Substitutions in a minibinder against a WYL domain-containing protein

The binder covered a surface of β-strands, with adjoining helix and loop residues, on a WYL domain-containing protein from Bacillales. Exposed hydrophobic side chains lay there among polar and charged ones. Every structure and outcome described here was computed, and none was measured.

Target sequence: MIRQLEHYRRRGCRVEVIYLDRHGRFSQREVVILSIRGGRVRVYCYAKDGIRELIAENILAIMPAKGIAS

Starting 92-residue minibinder: KKYIVFLDVDRRRDKKKRRSTLTIKAKIISEDGTVERLSSSARILSSPSFSKKQQRRAVRRMLRRIRRLIRRLSDDDDDEIFFFFFKYRSRQ

Folding the sequences together gives this model.
Amino acid sequence: MIRQLEHYRRRGCRVEVIYLDRHGRFSQREVVILSIRGGRVRVYCYAKDGIRELIAENILAIMPAKGIAS
Amino acid sequence: KKYIVFLDVDRRRDKKKRRSTLTIKAKIISEDGTVERLSSSARILSSPSFSKKQQRRAVRRMLRRIRRLIRRLSDDDDDEIFFFFFKYRSRQ
Repeated sequence: MIRQLEHYRRRGCRVEVIYLDRHGRFSQREVVILSIRGGRVRVYCYAKDGIRELIAENILAIMPAKGIAS
Repeated sequence: KKYIVFLDVDRRRDKKKRRSTLTIKAKIISEDGTVERLSSSARILSSPSFSKKQQRRAVRRMLRRIRRLIRRLSDDDDDEIFFFFFKYRSRQ
């Protein structure tokens, strides 16, 4: 997972993540990865229009968002 | 090749037994219209720390099954772009 997180951080692309929060709830989030440090991942979250910090261990899946592919 | 993956996670809590059942269902649709379905369930103890770990493990196991299935469908060719639709429901 860390390799995938770093890959998407370098690309700066929009991604979708499946995240398990501190309340034990699953969610799918569209984010851009800003930085990765010490098991913590800072992201820009489109739904919240703001920066959030995610726990890397609780990111269960990551994939490219629907891109501006042509 | 593109694949559409629907992942439905349903958590049903049983207060009398202080546990939950996590039901995970996946539907994988390939570009040619082929549909594959996967299902599993797991019992989750009510302890907050163990519950989160158990849920994490259950979903990761299903995601590995999905990845293996896609590799089989694509004959070990590159797994190209897929769209992921996720639904989570929690009931008591």

The binder's fourth strand ran along target Gln28, while its first helix faced target Leu20, Phe26, Glu57 and Leu60. Each candidate was made from the running best, initially this starting design.

Candidate 1. The substitution p.Phe84Ile changed a fourth-strand residue that rested on target Ile18 and Met63 and shared a backbone hydrogen bond with Gln28. Next to the running best, the variant was predicted to bind far better, and it was carried forward. Ile84 kept those contacts and added a backbone hydrogen bond to target Lys66. Its compact, β-branched side chain probably suited the strand and let the backbones draw together.

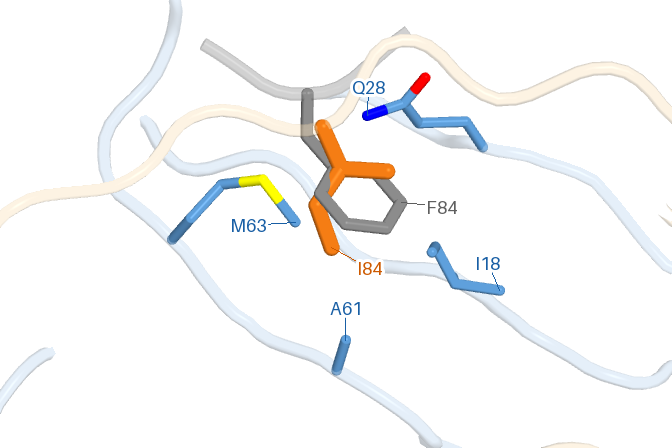
Binder p.Phe84Ile beside target Ile18, Gln28, Ala61 and Met63, with the old side chain gray, the new one orange and the target's residues blue. Here and below, any dashes link polar atoms that lie close in one sampled model; a bond that most other predictions lack is treated as absent in the text.

Candidate 2. Next along the strand, p.Phe85Leu replaced a ring lying against target Lys66. The variant was expected to bind much less tightly than the running best. Leu85 only grazed target Gln28, and binder Ile84 lost its bond to Lys66. A flat ring may have supported the lysine's long side chain in a way leucine could not.

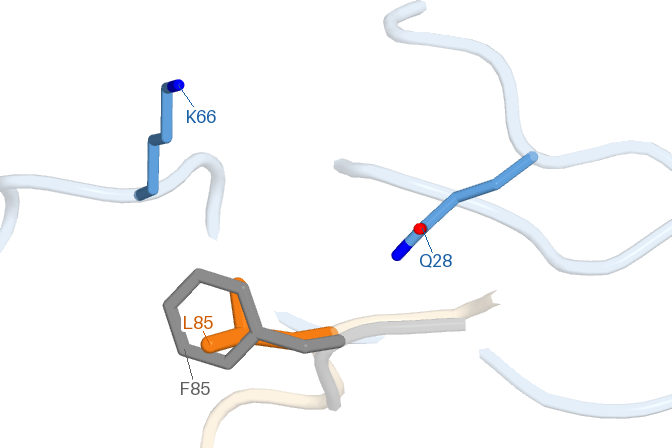
Binder p.Phe85Leu with target Gln28 and Lys66.

Candidate 3. In the first helix, p.Gln55Lys altered a residue touching target Phe26. As a result, predicted affinity fell. Lys55 still met Phe26 and hydrogen-bonded to the backbone of target Gly24, but binder Val9 lost Phe26 and binder Phe86 lost target Ser27. The new bond apparently did not repay the disturbed packing.

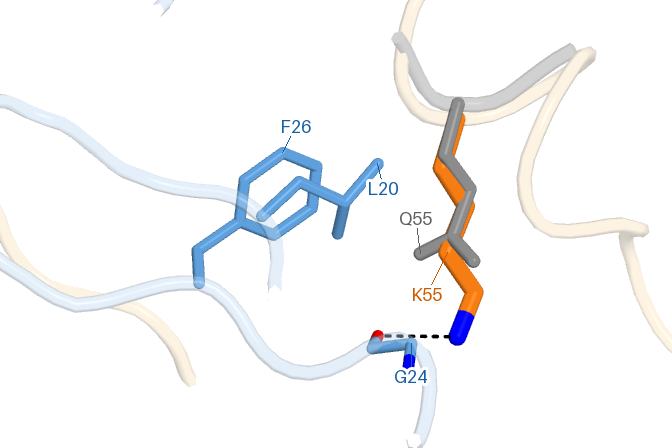
Binder p.Gln55Lys with target Leu20, Gly24 and Phe26.

Candidate 4. Here p.Arg57Ser, at a helix position without steady target contact, accompanied p.Phe85Leu, at the ring against target Lys66. With both in place, the binder fell far short of the running best in the predictions. Ser57 made no steady contact either. Binder Leu22 gained target Phe26, but Leu85 again merely brushed Gln28 and the Ile84 bond to Lys66 vanished. The leucine had caused a large loss alone, so it could account for this one.

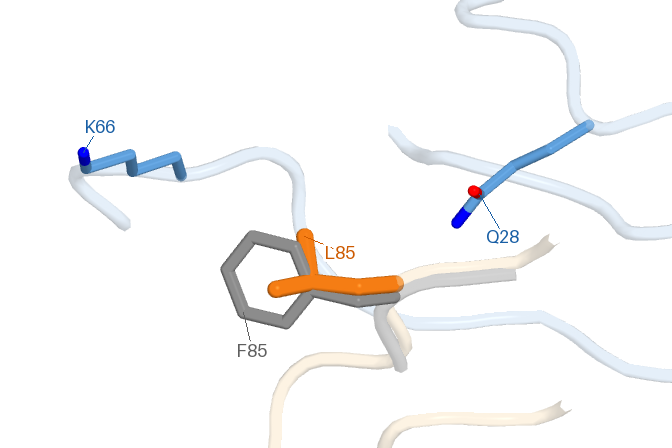
Binder p.Phe85Leu in candidate 4, with target Gln28 and Lys66.

Candidate 5. The substitution p.Phe85Trp enlarged the same ring against target Lys66. Next to the running best, the variant was modelled as binding worse. Trp85 retained Lys66, and binder Leu22 gained target Phe26, so the contacts did not explain the decline. It was milder than with leucine, suggesting a preference for an aromatic ring of phenylalanine's size.

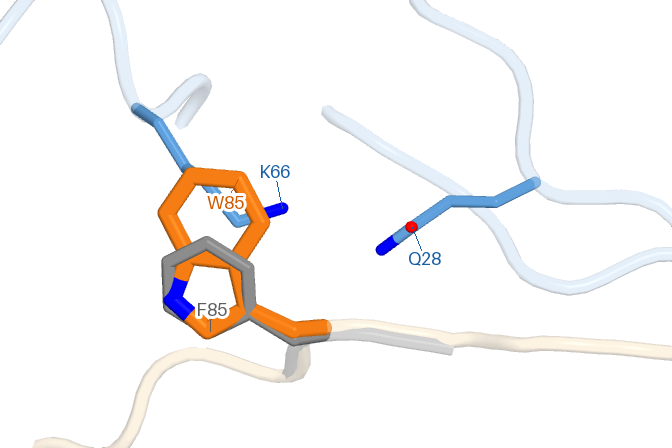
Binder p.Phe85Trp with target Gln28 and Lys66.

Candidate 6. This candidate combined p.Val9Ile, at a first-strand residue touching target Phe26, with p.Leu45Arg and p.Ser46Val, at strand and loop positions lacking steady target contact. It was expected to bind far less tightly than the running best. Ile9 kept Phe26 and the other two stayed off the target, but binder Phe86 lost its backbone hydrogen bond to target Gln28. The binder's fold may have shifted, though no single substitution could be blamed.

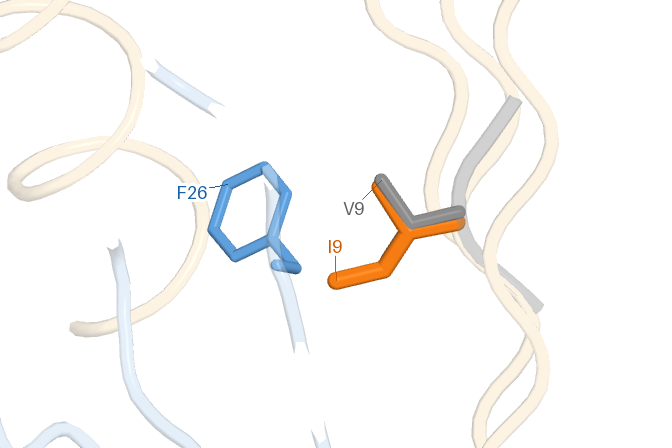
Binder p.Val9Ile with target Phe26.

Candidate 7. The substitution p.Arg60Gly removed a helix side chain hydrogen-bonded to the backbone of target Glu57. Alongside it, p.Phe86Asp replaced a strand residue that covered target Ile18, Phe26, Ser27 and Gln28. Predicted affinity dropped sharply, and no reliable bound arrangement emerged. Glycine could have loosened the helix, while aspartate put a charge on a largely hydrophobic patch.

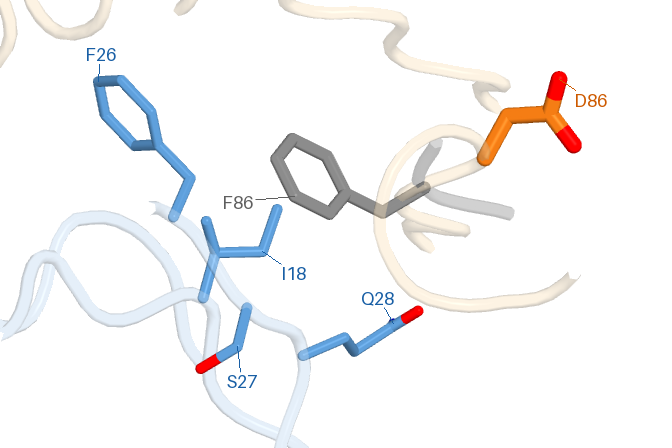
Binder p.Phe86Asp, overlaid on the earlier design's pose, with target Ile18, Phe26, Ser27 and Gln28.

Candidate 8. Here p.Phe86Asp, at that same broad contact, joined p.Leu22Glu and p.Arg56Glu. Binder Leu22, in the second strand, had grazed target Phe26. Binder Arg56 had touched target Leu60, formed a salt bridge with Glu57 and hydrogen-bonded to Asn58. With these substitutions, the binder greatly underperformed the running best in the modelling and could not be placed with confidence. Repulsion from Glu57 and acids near Phe26 were plausible but inseparable causes.

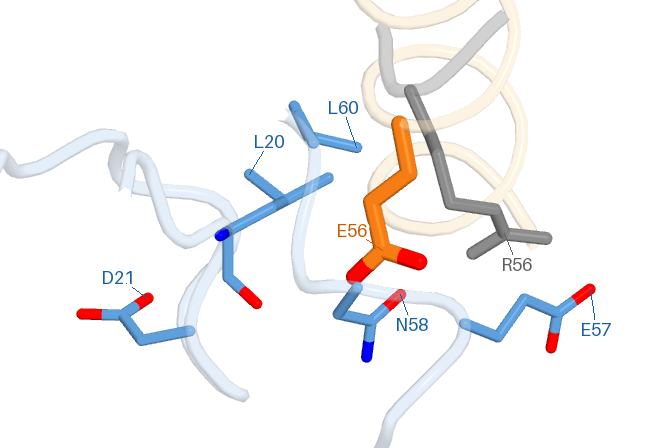
Binder p.Arg56Glu, overlaid on the earlier design's pose, with target Leu20, Asp21, Glu57, Asn58 and Leu60.

Candidate 9. The substitutions were p.Ser41Arg, in the third strand, and p.Lys52Leu and p.Leu63Met, in the first helix. Ser41 had no steady target contact, Lys52 touched target Leu20 and hydrogen-bonded to the Asp21 backbone, and Leu63 met target Leu60 and Ala61. The variant was predicted to bind better and became the running best. Arg41 stayed off the target, Leu52 lay against target Leu20 and Arg22, and binder Met63 kept only Ala61. Binder Leu22 gained target Phe26, while Phe86 lost its bond to target Gln28. Added hydrophobic contact may have outweighed the lost hydrogen bonds, but the credit belonged to the set.

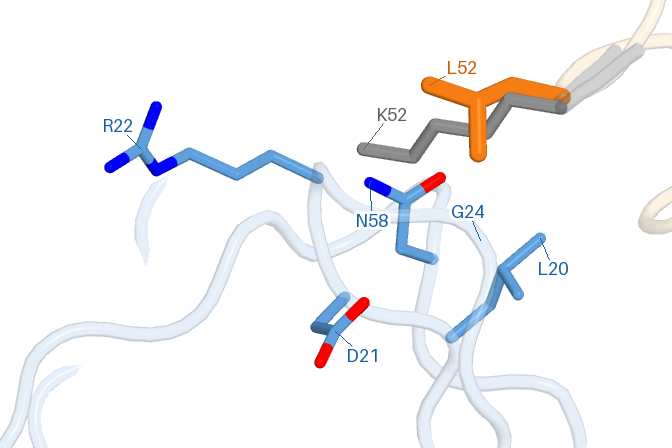
Binder p.Lys52Leu with target Leu20, Asp21, Arg22, Gly24 and Asn58.

Candidate 10. Together, p.Val9Ala and p.Val59Ala shortened two residues touching target Phe26, the latter also reaching Leu60 from the helix. The variant was expected to bind much more weakly than the running best. Ala59 kept both partners, but Ala9 lost steady contact and binder Arg56 left Leu60. Binder Gln55 newly reached target Gly24, and binder Met63 and Arg67 reached Leu60, yet these contacts apparently could not make up for thinner packing around Phe26.

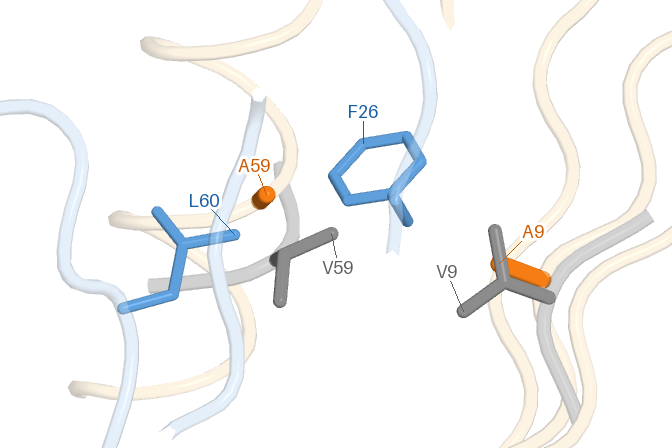
Binder p.Val59Ala and p.Val9Ala with target Phe26 and Leu60.

Candidate 11. In the fourth strand, p.Phe82Trp changed a residue skimming target Met63, and p.Ile84Leu changed the one contacting target Ile18, Met63, Gln28 and Lys66. Much of the predicted affinity was lost. Trp82 settled against Met63 and Leu84 kept all of isoleucine's partners, so the contacts offered no explanation. Either tryptophan's bulk or the loss of β-branching might have been responsible.

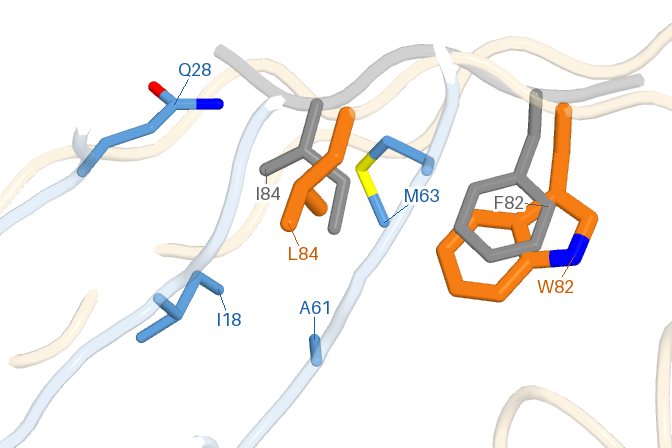
Binder p.Ile84Leu and p.Phe82Trp with target Ile18, Gln28, Ala61 and Met63.

Candidate 12. In the helix, p.Val59Pro replaced the residue against target Phe26 and Leu60, and p.Arg67Asn replaced one lightly touching target Gln4, Ala61 and Ile62. With both in place, the binder was computed to trail the running best by a wide margin, and its position on the target was uncertain. Proline cannot donate a helical backbone hydrogen bond, making it the likelier cause, though it was not tested alone.

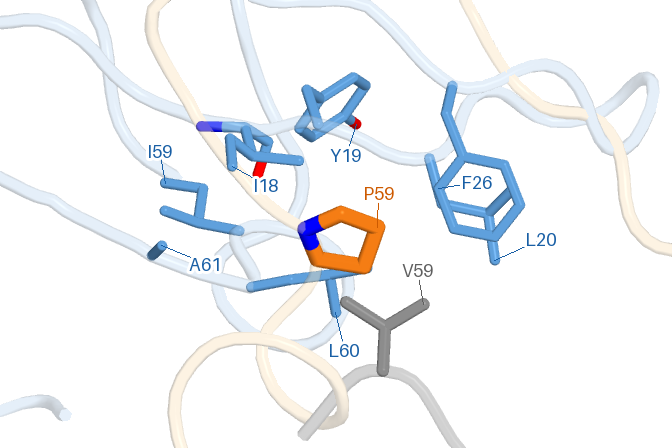
Binder p.Val59Pro, overlaid on the earlier design's pose, with target Ile18, Tyr19, Leu20, Phe26, Ile59, Leu60 and Ala61.

Candidate 13. The substitution p.Arg60Glu reversed the charge of a helix residue that touched target Leu60 and hydrogen-bonded to the Glu57 backbone. Next to the running best, the variant was predicted to bind far worse. Glu60 kept Leu60 but lost the hydrogen bond, and binder Leu52 left target Arg22, although Phe86 regained its bond to target Gln28. Glutamate could not act as a donor and was probably repelled by Glu57.

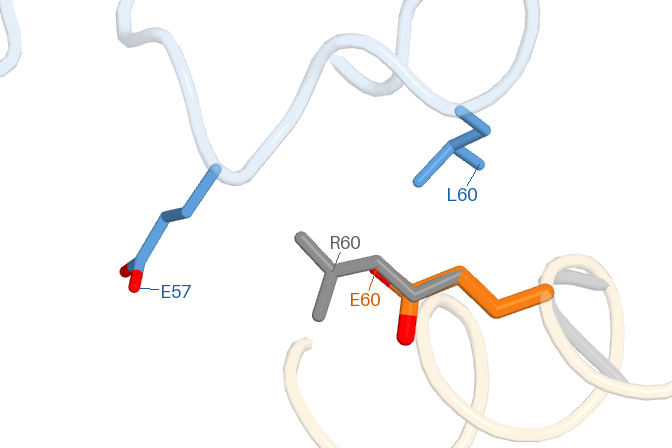
Binder p.Arg60Glu with target Glu57 and Leu60.

Candidate 14. Here p.Leu7Val shortened a first-strand residue grazing target Ile18, and p.Ile84Ala trimmed the side chain resting on target Ile18 and Met63. The variant was expected to bind far less tightly than the running best, and no dependable complex was obtained. Together, the smaller residues probably left a gap over Ile18.

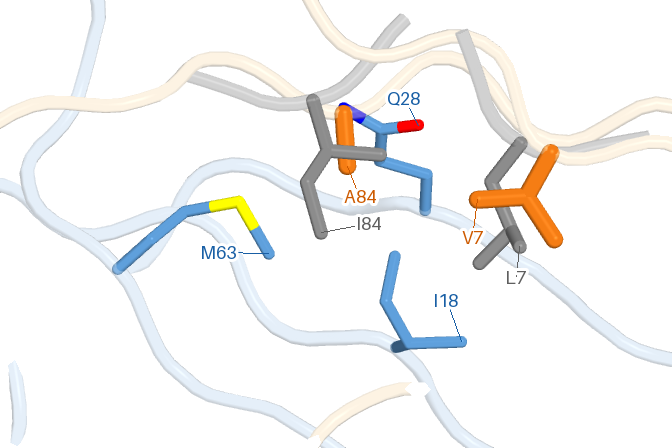
Binder p.Ile84Ala and p.Leu7Val with target Ile18, Gln28 and Met63.

Candidate 15. The substitution p.Phe83Leu replaced the other fourth-strand ring lying against target Lys66. As a result, modelled affinity declined. Leu83 made only glancing contact with target Met63, Pro64 and Lys66, suggesting that this position, like binder position 85, benefited from an aromatic face.

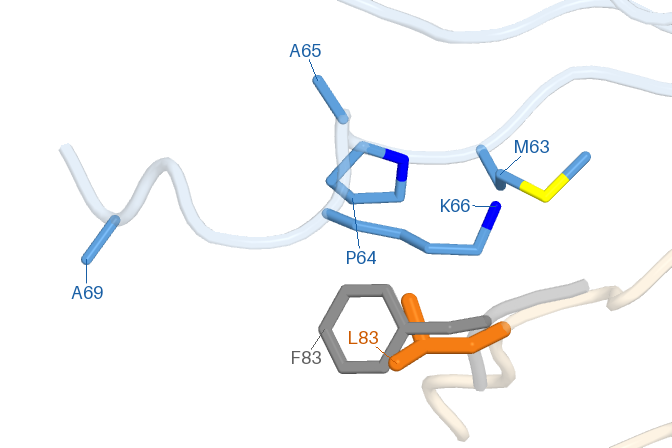
Binder p.Phe83Leu with target Met63, Pro64, Ala65, Lys66 and Ala69.

Candidate 16. In the first strand, p.Val9Ile enlarged the residue against target Phe26, and p.Arg11Lys changed one that barely reached target Gly24. With both in place, the binder was predicted to outperform the running best, and it was kept. Ile9 held Phe26, while Lys11 hydrogen-bonded to the Gly24 backbone. Either could have helped. Ile9 had also appeared in candidate 6, so that loss more likely involved its companions.

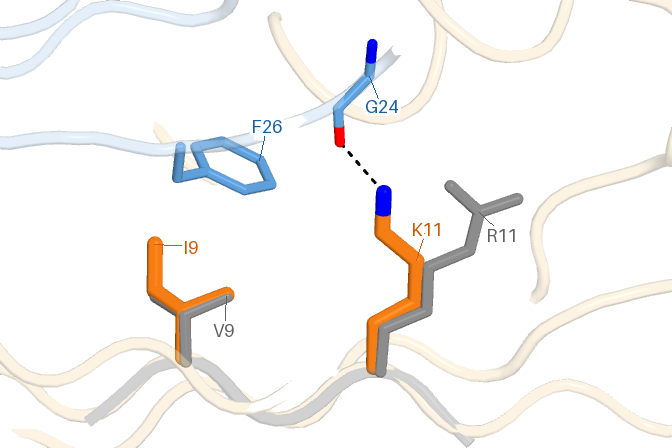
Binder p.Val9Ile and p.Arg11Lys with target Gly24 and Phe26.

Candidate 16 was the best design overall, carrying p.Val9Ile, p.Arg11Lys, p.Ser41Arg, p.Lys52Leu, p.Leu63Met and p.Phe84Ile. It had a confidently modelled interface and was predicted to bind far better than the starting design.

Final sequence: KKYIVFLDIDKRRDKKKRRSTLTIKAKIISEDGTVERLSSRARILSSPSFSLKQQRRAVRRMMRRIRRLIRRLSDDDDDEIFFIFFKYRSRQ

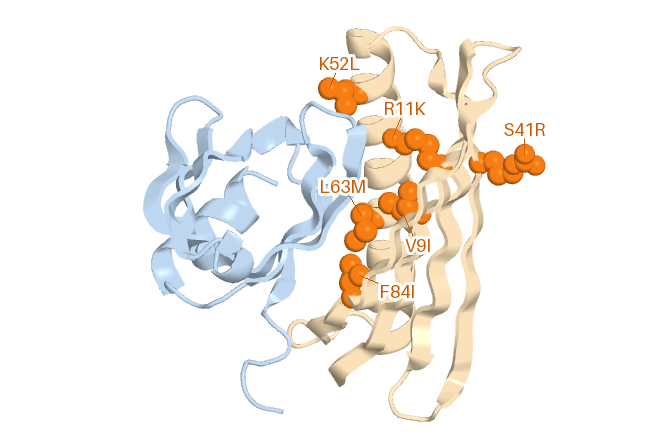
The final complex, with the target pale blue, the binder pale orange and the side chains that differ from the start as orange spheres.

For this target, the predictions favored a binder strand paired with target Gln28 and Lys66, with β-branched isoleucine at binder position 84 over target Ile18 and Met63, and phenylalanines at 83 and 85 against Lys66. They also favored a well-filled hydrophobic surround for target Phe26, supplied by binder Ile9, Leu22, Val59, Phe86 and Tyr88, with glutamine rather than lysine at 55. Near target Glu57, the binder's helix did best with arginines at 56 and 60. Binder Leu52 beside target Leu20, and Lys11 beside target Gly24, belonged to improved designs but were never tested alone.

The predictions disfavored leucine at binder positions 83 and 85, tryptophan at 85 and glutamate at 60. On the evidence of combined substitutions only, they also argued against acids near target Phe26, alanines in the hydrophobic contacts and proline within the binding helix.